Q: The target is a MarR-family DNA-binding transcriptional regulator from Jiangella, or possibly one domain of it.

Target sequence: MAVTRTAGQDLAGLVLPLAKALAALESSVARRHGMTSWQCAVLRAAAEPPGRTQREIVGAIGYDRNRIVADLDDLERRALLFRRVDDLDRRSNRVEVTAAGRRLARAATRDLRAGTEDLLVAVEPGGERETMLRALTALRDRCADDAWSRAWLRP

Starting minibinder sequence: SENEVIGQVAHSLFSDLDEEEAKKLAEAVAESDGEISDEEFSRLFGLQFKKMEGEITKEEKAEAREILQKLIQ

The predicted pose of the binder on its target:
């Protein structure tokens, strides 16, 4: 009779390799479409939903607000998006994706979805997959909770 | 327009060899009414990225030219 490890003992051993594989997928797809991973993430976040501010994009994708400026500059130089001052808040820049930018973002999203769905084939569709995704969401939200962070991540 | 953007990509891909030819190609593409697939559109950006990294091959430049010719006919 085998002694099974507890879920807590297995969590990092399961999640970290998956995180690395998904990051590699994002990098591979982004490069295929002529972008860095972060440029691809920025373009996709700006395209859907449209009309986000630079600040909202930073928040949505978890990027460094200082580093996004260089990526926005490059994407704008390539005519994939442009920025303008928000009419309602002149301290904010709105990011508008061009038709070319939307076409590129759509192509990248299609490939990311295909790669993710191919990975998910290992998990039975329907209830098992939904249960897994719901559990991962709960863990993500728990990691963002100050109570857990204060208890375990303090020096 | 999208073909104007593709023209900019075409100029970027070929300007190191002959600037005048690259400009003519870019203008022809920009003024064209042709269409290419989403995969071909995206591939041109991928090839531009490879060129900027110094990794584009002669065969890949030929591939880019074939795609661009579909726009011009």
């Amino acid at each position: 009779m085998a002694v099974t490890r507890t879920a807590g003992q297995d969590l990092a051993g399961l999640v970290l390799p998956l995180a690395k594989a998904l990051a590699a997928l994002e990098s591979s797809v982004a490069r295929r479409h002529g972008m860095t991973s972060w440029q691809c993430a920025v373009l996709r976040a700006a395209a859907e939903p449209p009309g986000r501010t630079q600040r909202e994009i930073v928040g949505a994708i978890g990027y460094d607000r200082n580093r996004i400026v260089a990526d926005l500059d490059d994407l704008e130089r390539r005519a994939l998006l442009f920025r303008r001052v928000d009419d309602l808040d002149r301290r904010s820049n709105r990011v508008e994706v061009t038709a070319a930018g939307r076409r590129l973002a759509r192509a990248a999203t299609r490939d990311l979805r295909a790669g993710t769905e191919d990975l998910l084939v290992a998990v039975e569709p329907g209830g098992e997959r939904e249960t897994m995704l719901r559990a991962l969401t709960a863990l993500r939200d728990r990691c963002a909770d100050d109570a857990w962070s204060r208890a375990w991540l303090r020096p | 327009s999208e073909n104007e953007v593709i023209g900019q990509v075409a100029h970027s891909l070929f300007s190191d060899l002959d600037e005048e030819e690259a400009k003519k190609l870019a203008e022809a593409v920009a003024e064209s009414d042709g269409e290419i697939s989403d995969e071909e559109f995206s591939r041109l950006f991928g090839l531009q990225f490879k060129k900027m990294e110094g990794e584009i091959t002669k065969e890949e430049k030929a591939e880019a030219r074939e795609i661009l010719q579909k726009l011009i006919q």

What is the site like?

A: It combines the target's R31 to M35, R77 to L80, and a helical face with A99, A100, R103, L104, A107 and R110, so arginines surround small and hydrophobic residues. The binder meets it with helix 1, helix 3 and a loop. All structures and binding effects here are computed predictions, not experimental findings.

Q: The starting sequence is the working design. What does F to M at position 41, in binder helix 3, do?

A: Predicted binding is essentially unchanged, so F41 stays. Its ring lies against the target's A100 and R103. The methionine version cannot be placed reliably, so contacts do not explain the tie.

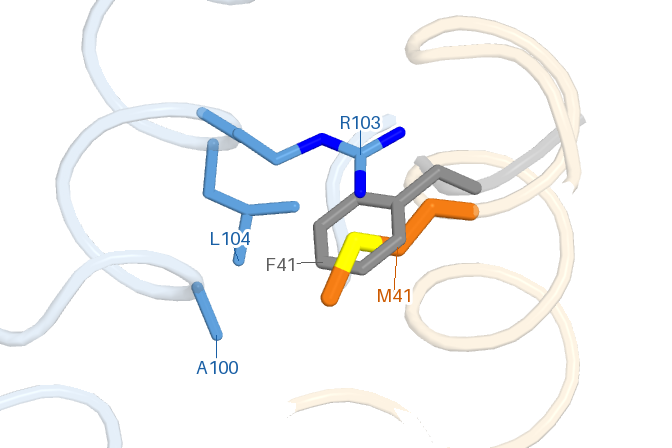
F to M at position 41 near A100, R103 and L104, with the old side chain gray, the new one orange and target residues blue. Here and below, any dashes link polar atoms that lie close in one sampled model; the text goes by what most predictions agree on, which may be fewer bonds.

Q: What about Q to M at position 8 with S to K at position 15, both in helix 1?

A: The pair ranks higher and enters the working design. Q8 only grazes the target's R78 and A79, whereas M8 settles against A79, a reasonable hydrophobic match. Neither residue at 15 makes lasting target contact. That points toward M8, but neither mutation is tested alone.

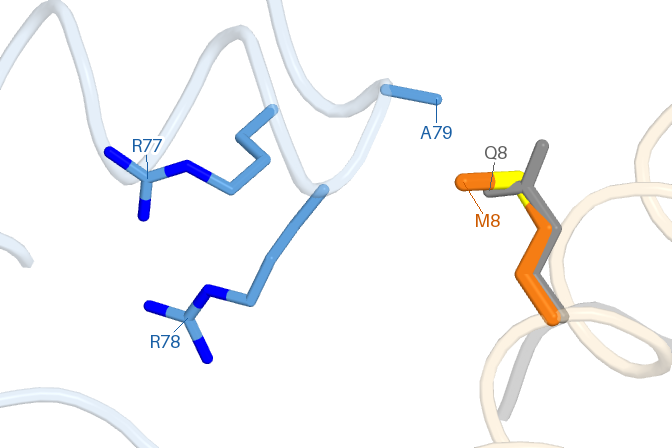
Q to M at position 8, beside the target's R77, R78 and A79.

Q: And F to L at position 49, in helix 3?

A: The modelled interaction gets much stronger, and L49 is carried forward. F49 touches the target's R31, G34, M35 and T36, while leucine keeps only R31 and G34. Fit seems to matter more than reach: the smaller side chain may sit more comfortably against this shallow loop.

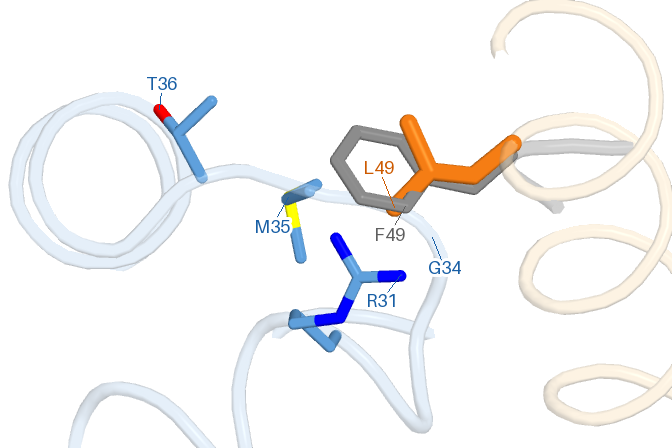
F to L at position 49, with the target's R31, G34, M35 and T36.

Q: How does F to I at position 41 fare?

A: It ranks far lower. In the working design, F41 spans the target's A100, R103 and L104, but isoleucine reaches only R103. The binder's E2 also shifts from A99 toward R103. Given the earlier tie with methionine, length may matter more here than an aromatic ring.

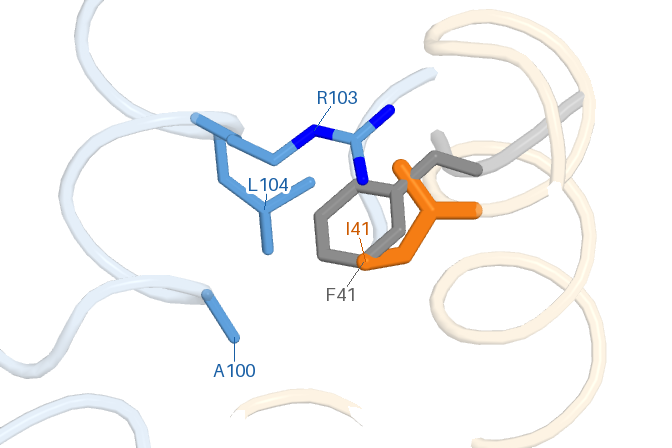
F to I at position 41, facing the target's A100, R103 and L104.

Q: What happens with G to S at position 46 and E to I at position 53, both in helix 3?

A: Together they underperform badly in silico. G46 skims the target's R31 to G34, and E53 forms a salt bridge with R31. The variant's pose is uncertain. Isoleucine cannot pair with arginine's charge, a plausible cost, but the two effects cannot be separated.

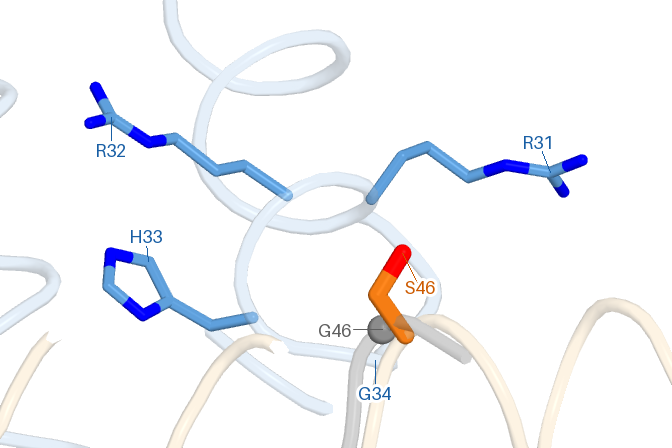
G to S at position 46, alongside the target's R31, R32, H33 and G34.

Q: What does S to G at position 42, in helix 3, do?

A: Predicted binding is sharply reduced. S42 rests against the target's H33 and hydrogen-bonds to it, whereas glycine just brushes R32, H33 and L104. Losing the hydroxyl probably removes an anchor, and glycine may also loosen the helix.

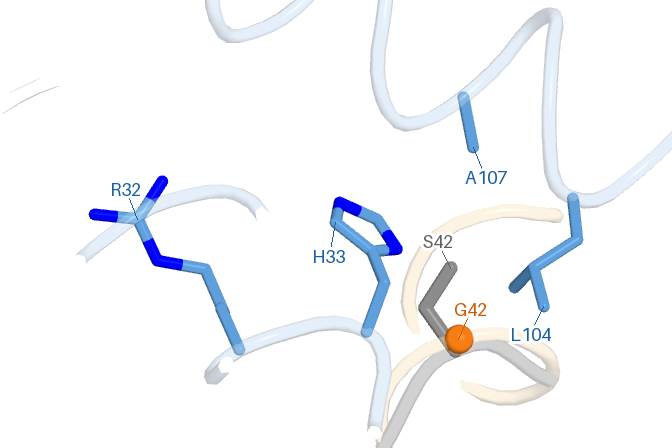
S to G at position 42, among the target's R32, H33, L104 and A107.

Q: And L to I at position 49?

A: The design ranks much lower. Leucine's contacts with the target's R31 and G34 give way to an unresolved placement. The two residues are the same size, so isoleucine's branching close to the backbone may be a poor fit.

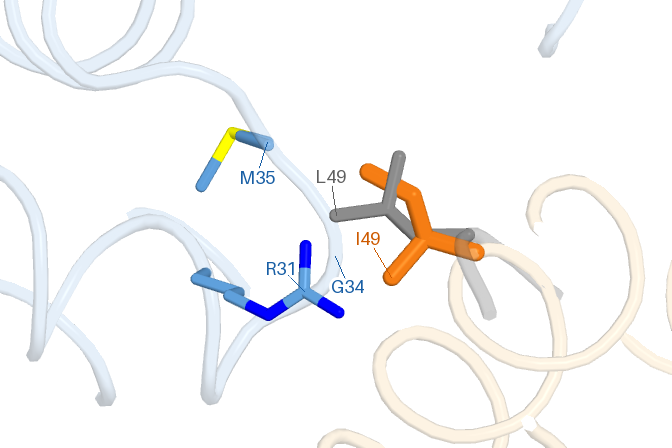
L to I at position 49, near the target's R31, G34 and M35.

Q: How about F to V at position 45, in helix 3?

A: This is predicted to destabilize the complex greatly. F45 nestles against the target's L80 and L104, a hydrophobic pair well suited to a large ring. No dependable pose emerges with valine, which is probably too short to cover them.

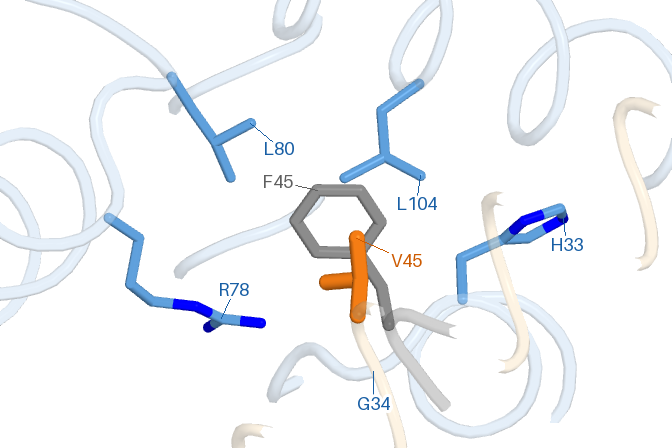
F to V at position 45, with the target's H33, G34, R78, L80 and L104.

Q: What comes of D to E at position 38 with S to N at position 42, both in helix 3?

A: The modelled interaction gets far weaker. D38 forms salt bridges with the target's R103 and R110, and S42 bonds to H33. The variant has no clear docking position. Charge and polarity are preserved, so extra length may be the trouble, at either position or both.

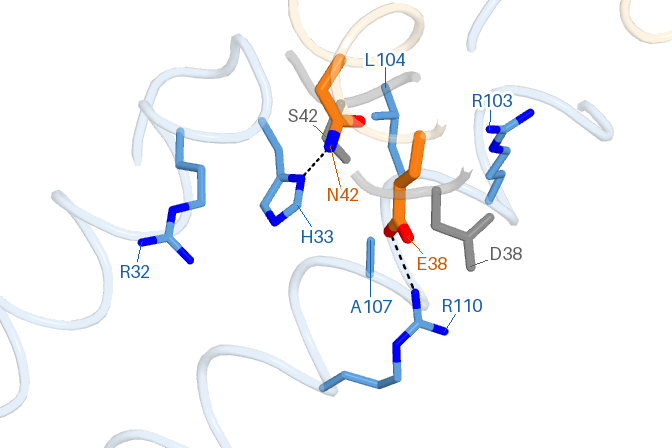
S to N at position 42 and D to E at position 38, with the target's R32, H33, R103, L104, A107 and R110.

Q: What does L to A at position 49 give?

A: A large reduction in predicted binding. Alanine still touches the target's G34 but loses R31. A lone methyl group apparently cannot reach the hydrocarbon stem of that arginine.

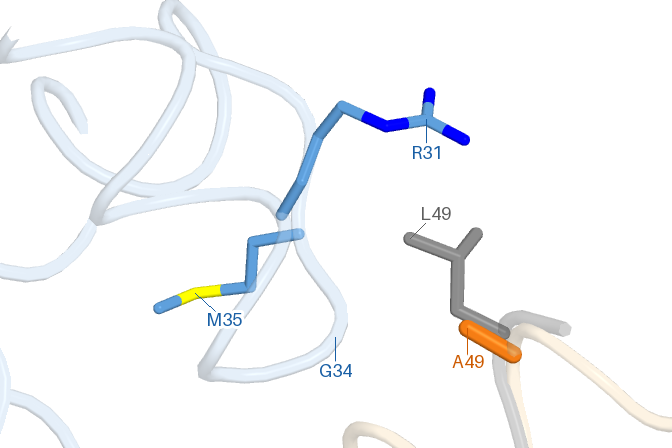
L to A at position 49, beside the target's R31, G34 and M35.

Q: And V to Y at position 5, in helix 1?

A: It falls far down the ranking. V5 tucks against the target's A79 and A100. Tyrosine may be too bulky for that spot, though its pose is too doubtful to show a clash.

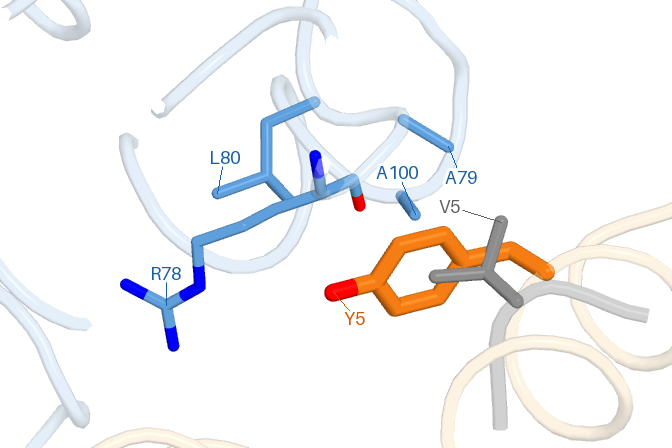
V to Y at position 5, near the target's R78, A79, L80 and A100.

Q: How do D to W at position 38 and E to F at position 53 perform together?

A: They underperform heavily in silico. Neutral rings replace the acids that pair with the target's R103, R110 and R31, and the binder has no trustworthy placement. Lost charge pairing is a likely cause, with each mutation's share unknown.

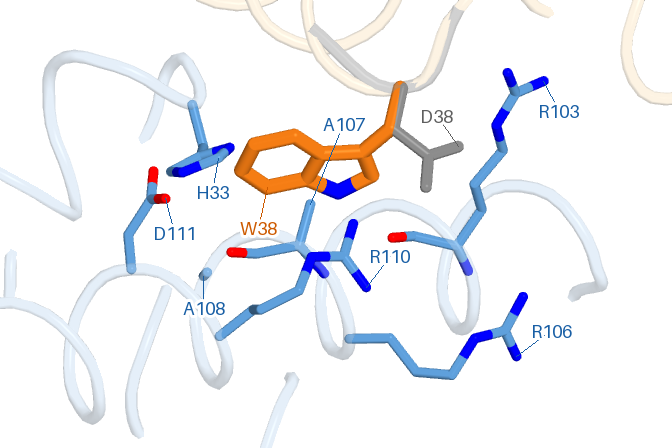
D to W at position 38, laid onto the earlier design's pose, near the target's H33, R103, A107 and R110.

Q: What about L to Y at position 49?

A: Predicted binding is greatly reduced. Tyrosine keeps the target's R31 and G34 and adds M35, while the binder's E39 gains a salt bridge to R110. These additions do not explain the drop, although phenylalanine also trails leucine, suggesting that rings fit poorly here.

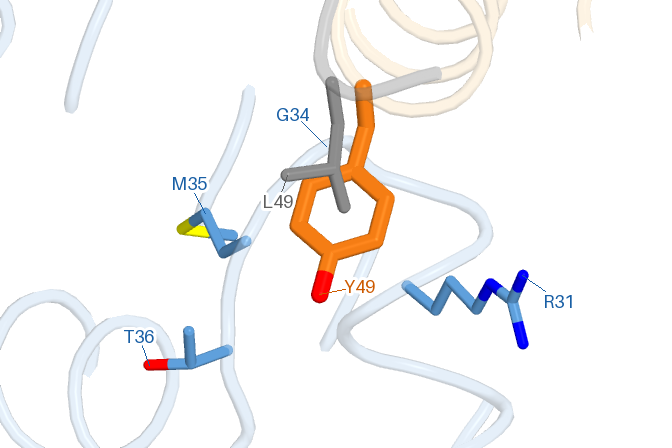
L to Y at position 49, with the target's R31, G34, M35 and T36.

Q: And E to S at position 2, in helix 1, with S to T at position 42?

A: That combination ranks far lower. E2 touches the target's A99 and forms a salt bridge with R103, which serine cannot do. Threonine retains a hydroxyl but might crowd H33. With the pose uncertain, either could be responsible.

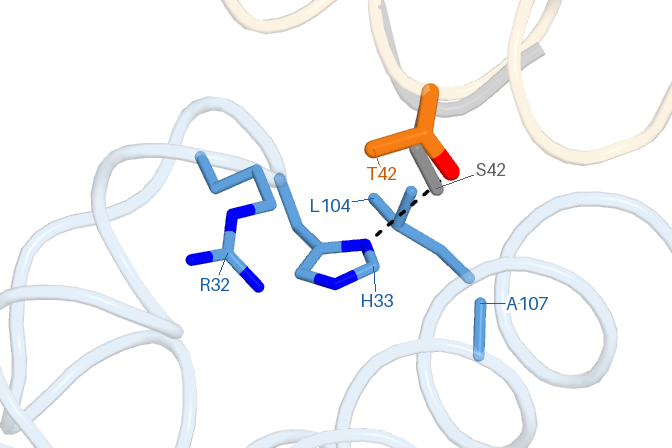
S to T at position 42, among the target's R32, H33, L104 and A107.

Q: What does G to E at position 46 do?

A: It is predicted to stabilize the complex greatly, and E46 joins the working design. Where glycine hardly meets the target, glutamate lies against R32, and the binder's F45 gains a backbone hydrogen bond to R78. Added contact, an acid near arginines and a steadier helix may all help, though no salt bridge to R32 appears.

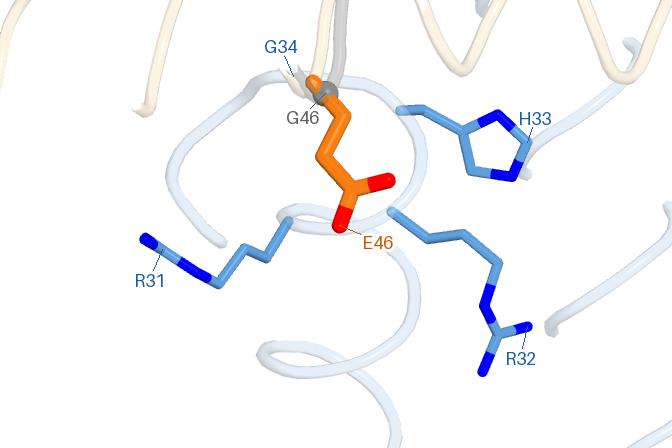
G to E at position 46, alongside the target's R31, R32, H33 and G34.

Q: With E46 present, what does L to I at position 49 do?

A: The modelled interaction gets weaker, though less steeply than before. L49 now touches the target's R31, G34 and M35, while isoleucine retains just G34. The bond from the binder's F45 backbone to R78 also disappears, suggesting that the side chain's shape affects how the helix sits.

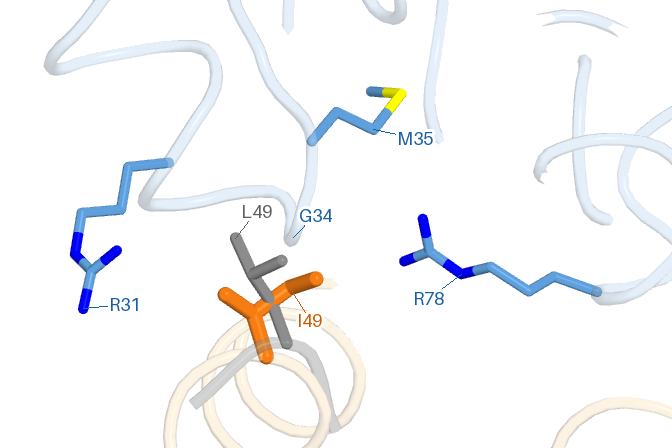
L to I at position 49, with the target's R31, G34, M35 and R78.

Q: How does E to R at position 2 fare?

A: It is predicted to destabilize the complex severely. E2 meets the target's A99 and pairs with R103, but the arginine variant cannot be positioned with certainty. Reversing the charge probably turns attraction to R103 into repulsion.

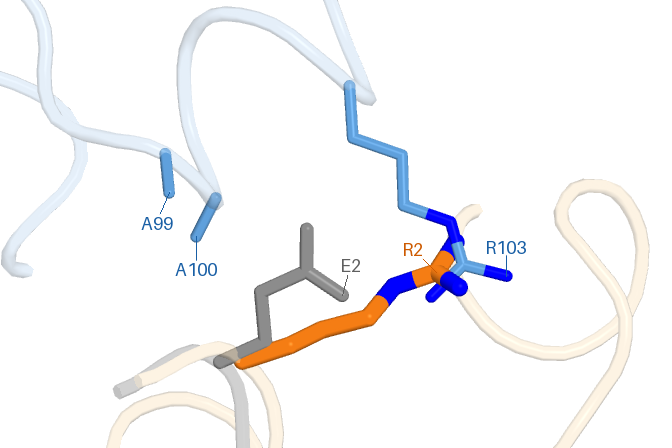
E to R at position 2, laid onto the earlier design's pose, near the target's A99, A100 and R103.

Q: And E to H at position 53?

A: It ranks much lower. The salt bridge to the target's R31 is gone, histidine finds no stable partner, and the binder's L49 loses R31 too. The acid may hold that arginine where leucine can reach it.

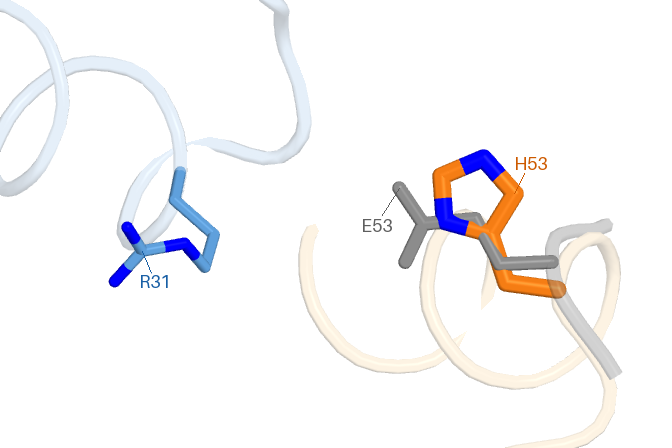
E to H at position 53, beside the target's R31.

Q: Which design comes out best overall?

A: The one carrying M8, K15, E46 and L49. It far outperforms the start in silico, and its interface is predicted with confidence.

Final sequence: SENEVIGMVAHSLFKDLDEEEAKKLAEAVAESDGEISDEEFSRLFELQLKKMEGEITKEEKAEAREILQKLIQ

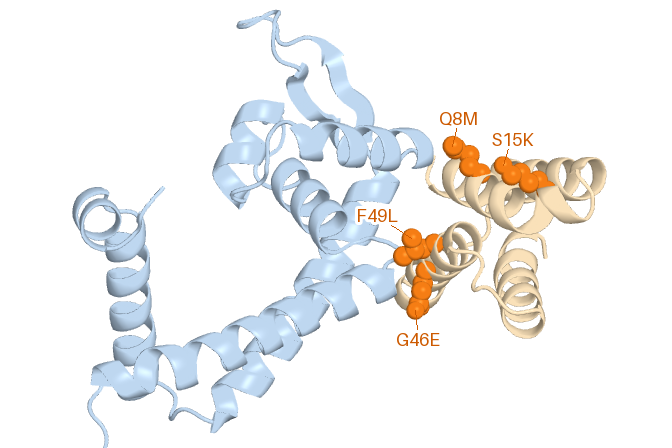
The whole final complex, with the target pale blue, the binder pale orange and side chains that differ from the start as orange spheres.

Q: What does this target want from a binder?

A: The predictions favor a closely fitted hydrophobic center edged with acids. The binder's F45 covers the target's L80 and L104, and position 41 suits a long hydrophobic residue, with phenylalanine reaching A100, R103 and L104. Position 49 favors leucine against R31, G34 and M35. Compact V5 meets A79 and A100, with M8 also at A79.

Among polar residues, they favor S42 bonded to H33, E46 against R32, and salt bridges from E2 to R103, E53 to R31, and D38 to R103 and R110, although D38 is never changed alone. The backbone of binder residues 36 and 37 also bonds to R103, and both Q48 and the F45 backbone bond to R78.

The predictions argue against removing or reversing those acidic charges, short branched residues at 41 or 45, glycine at 42 or 46, a bulky ring at 5, and rings, isoleucine or alanine at 49.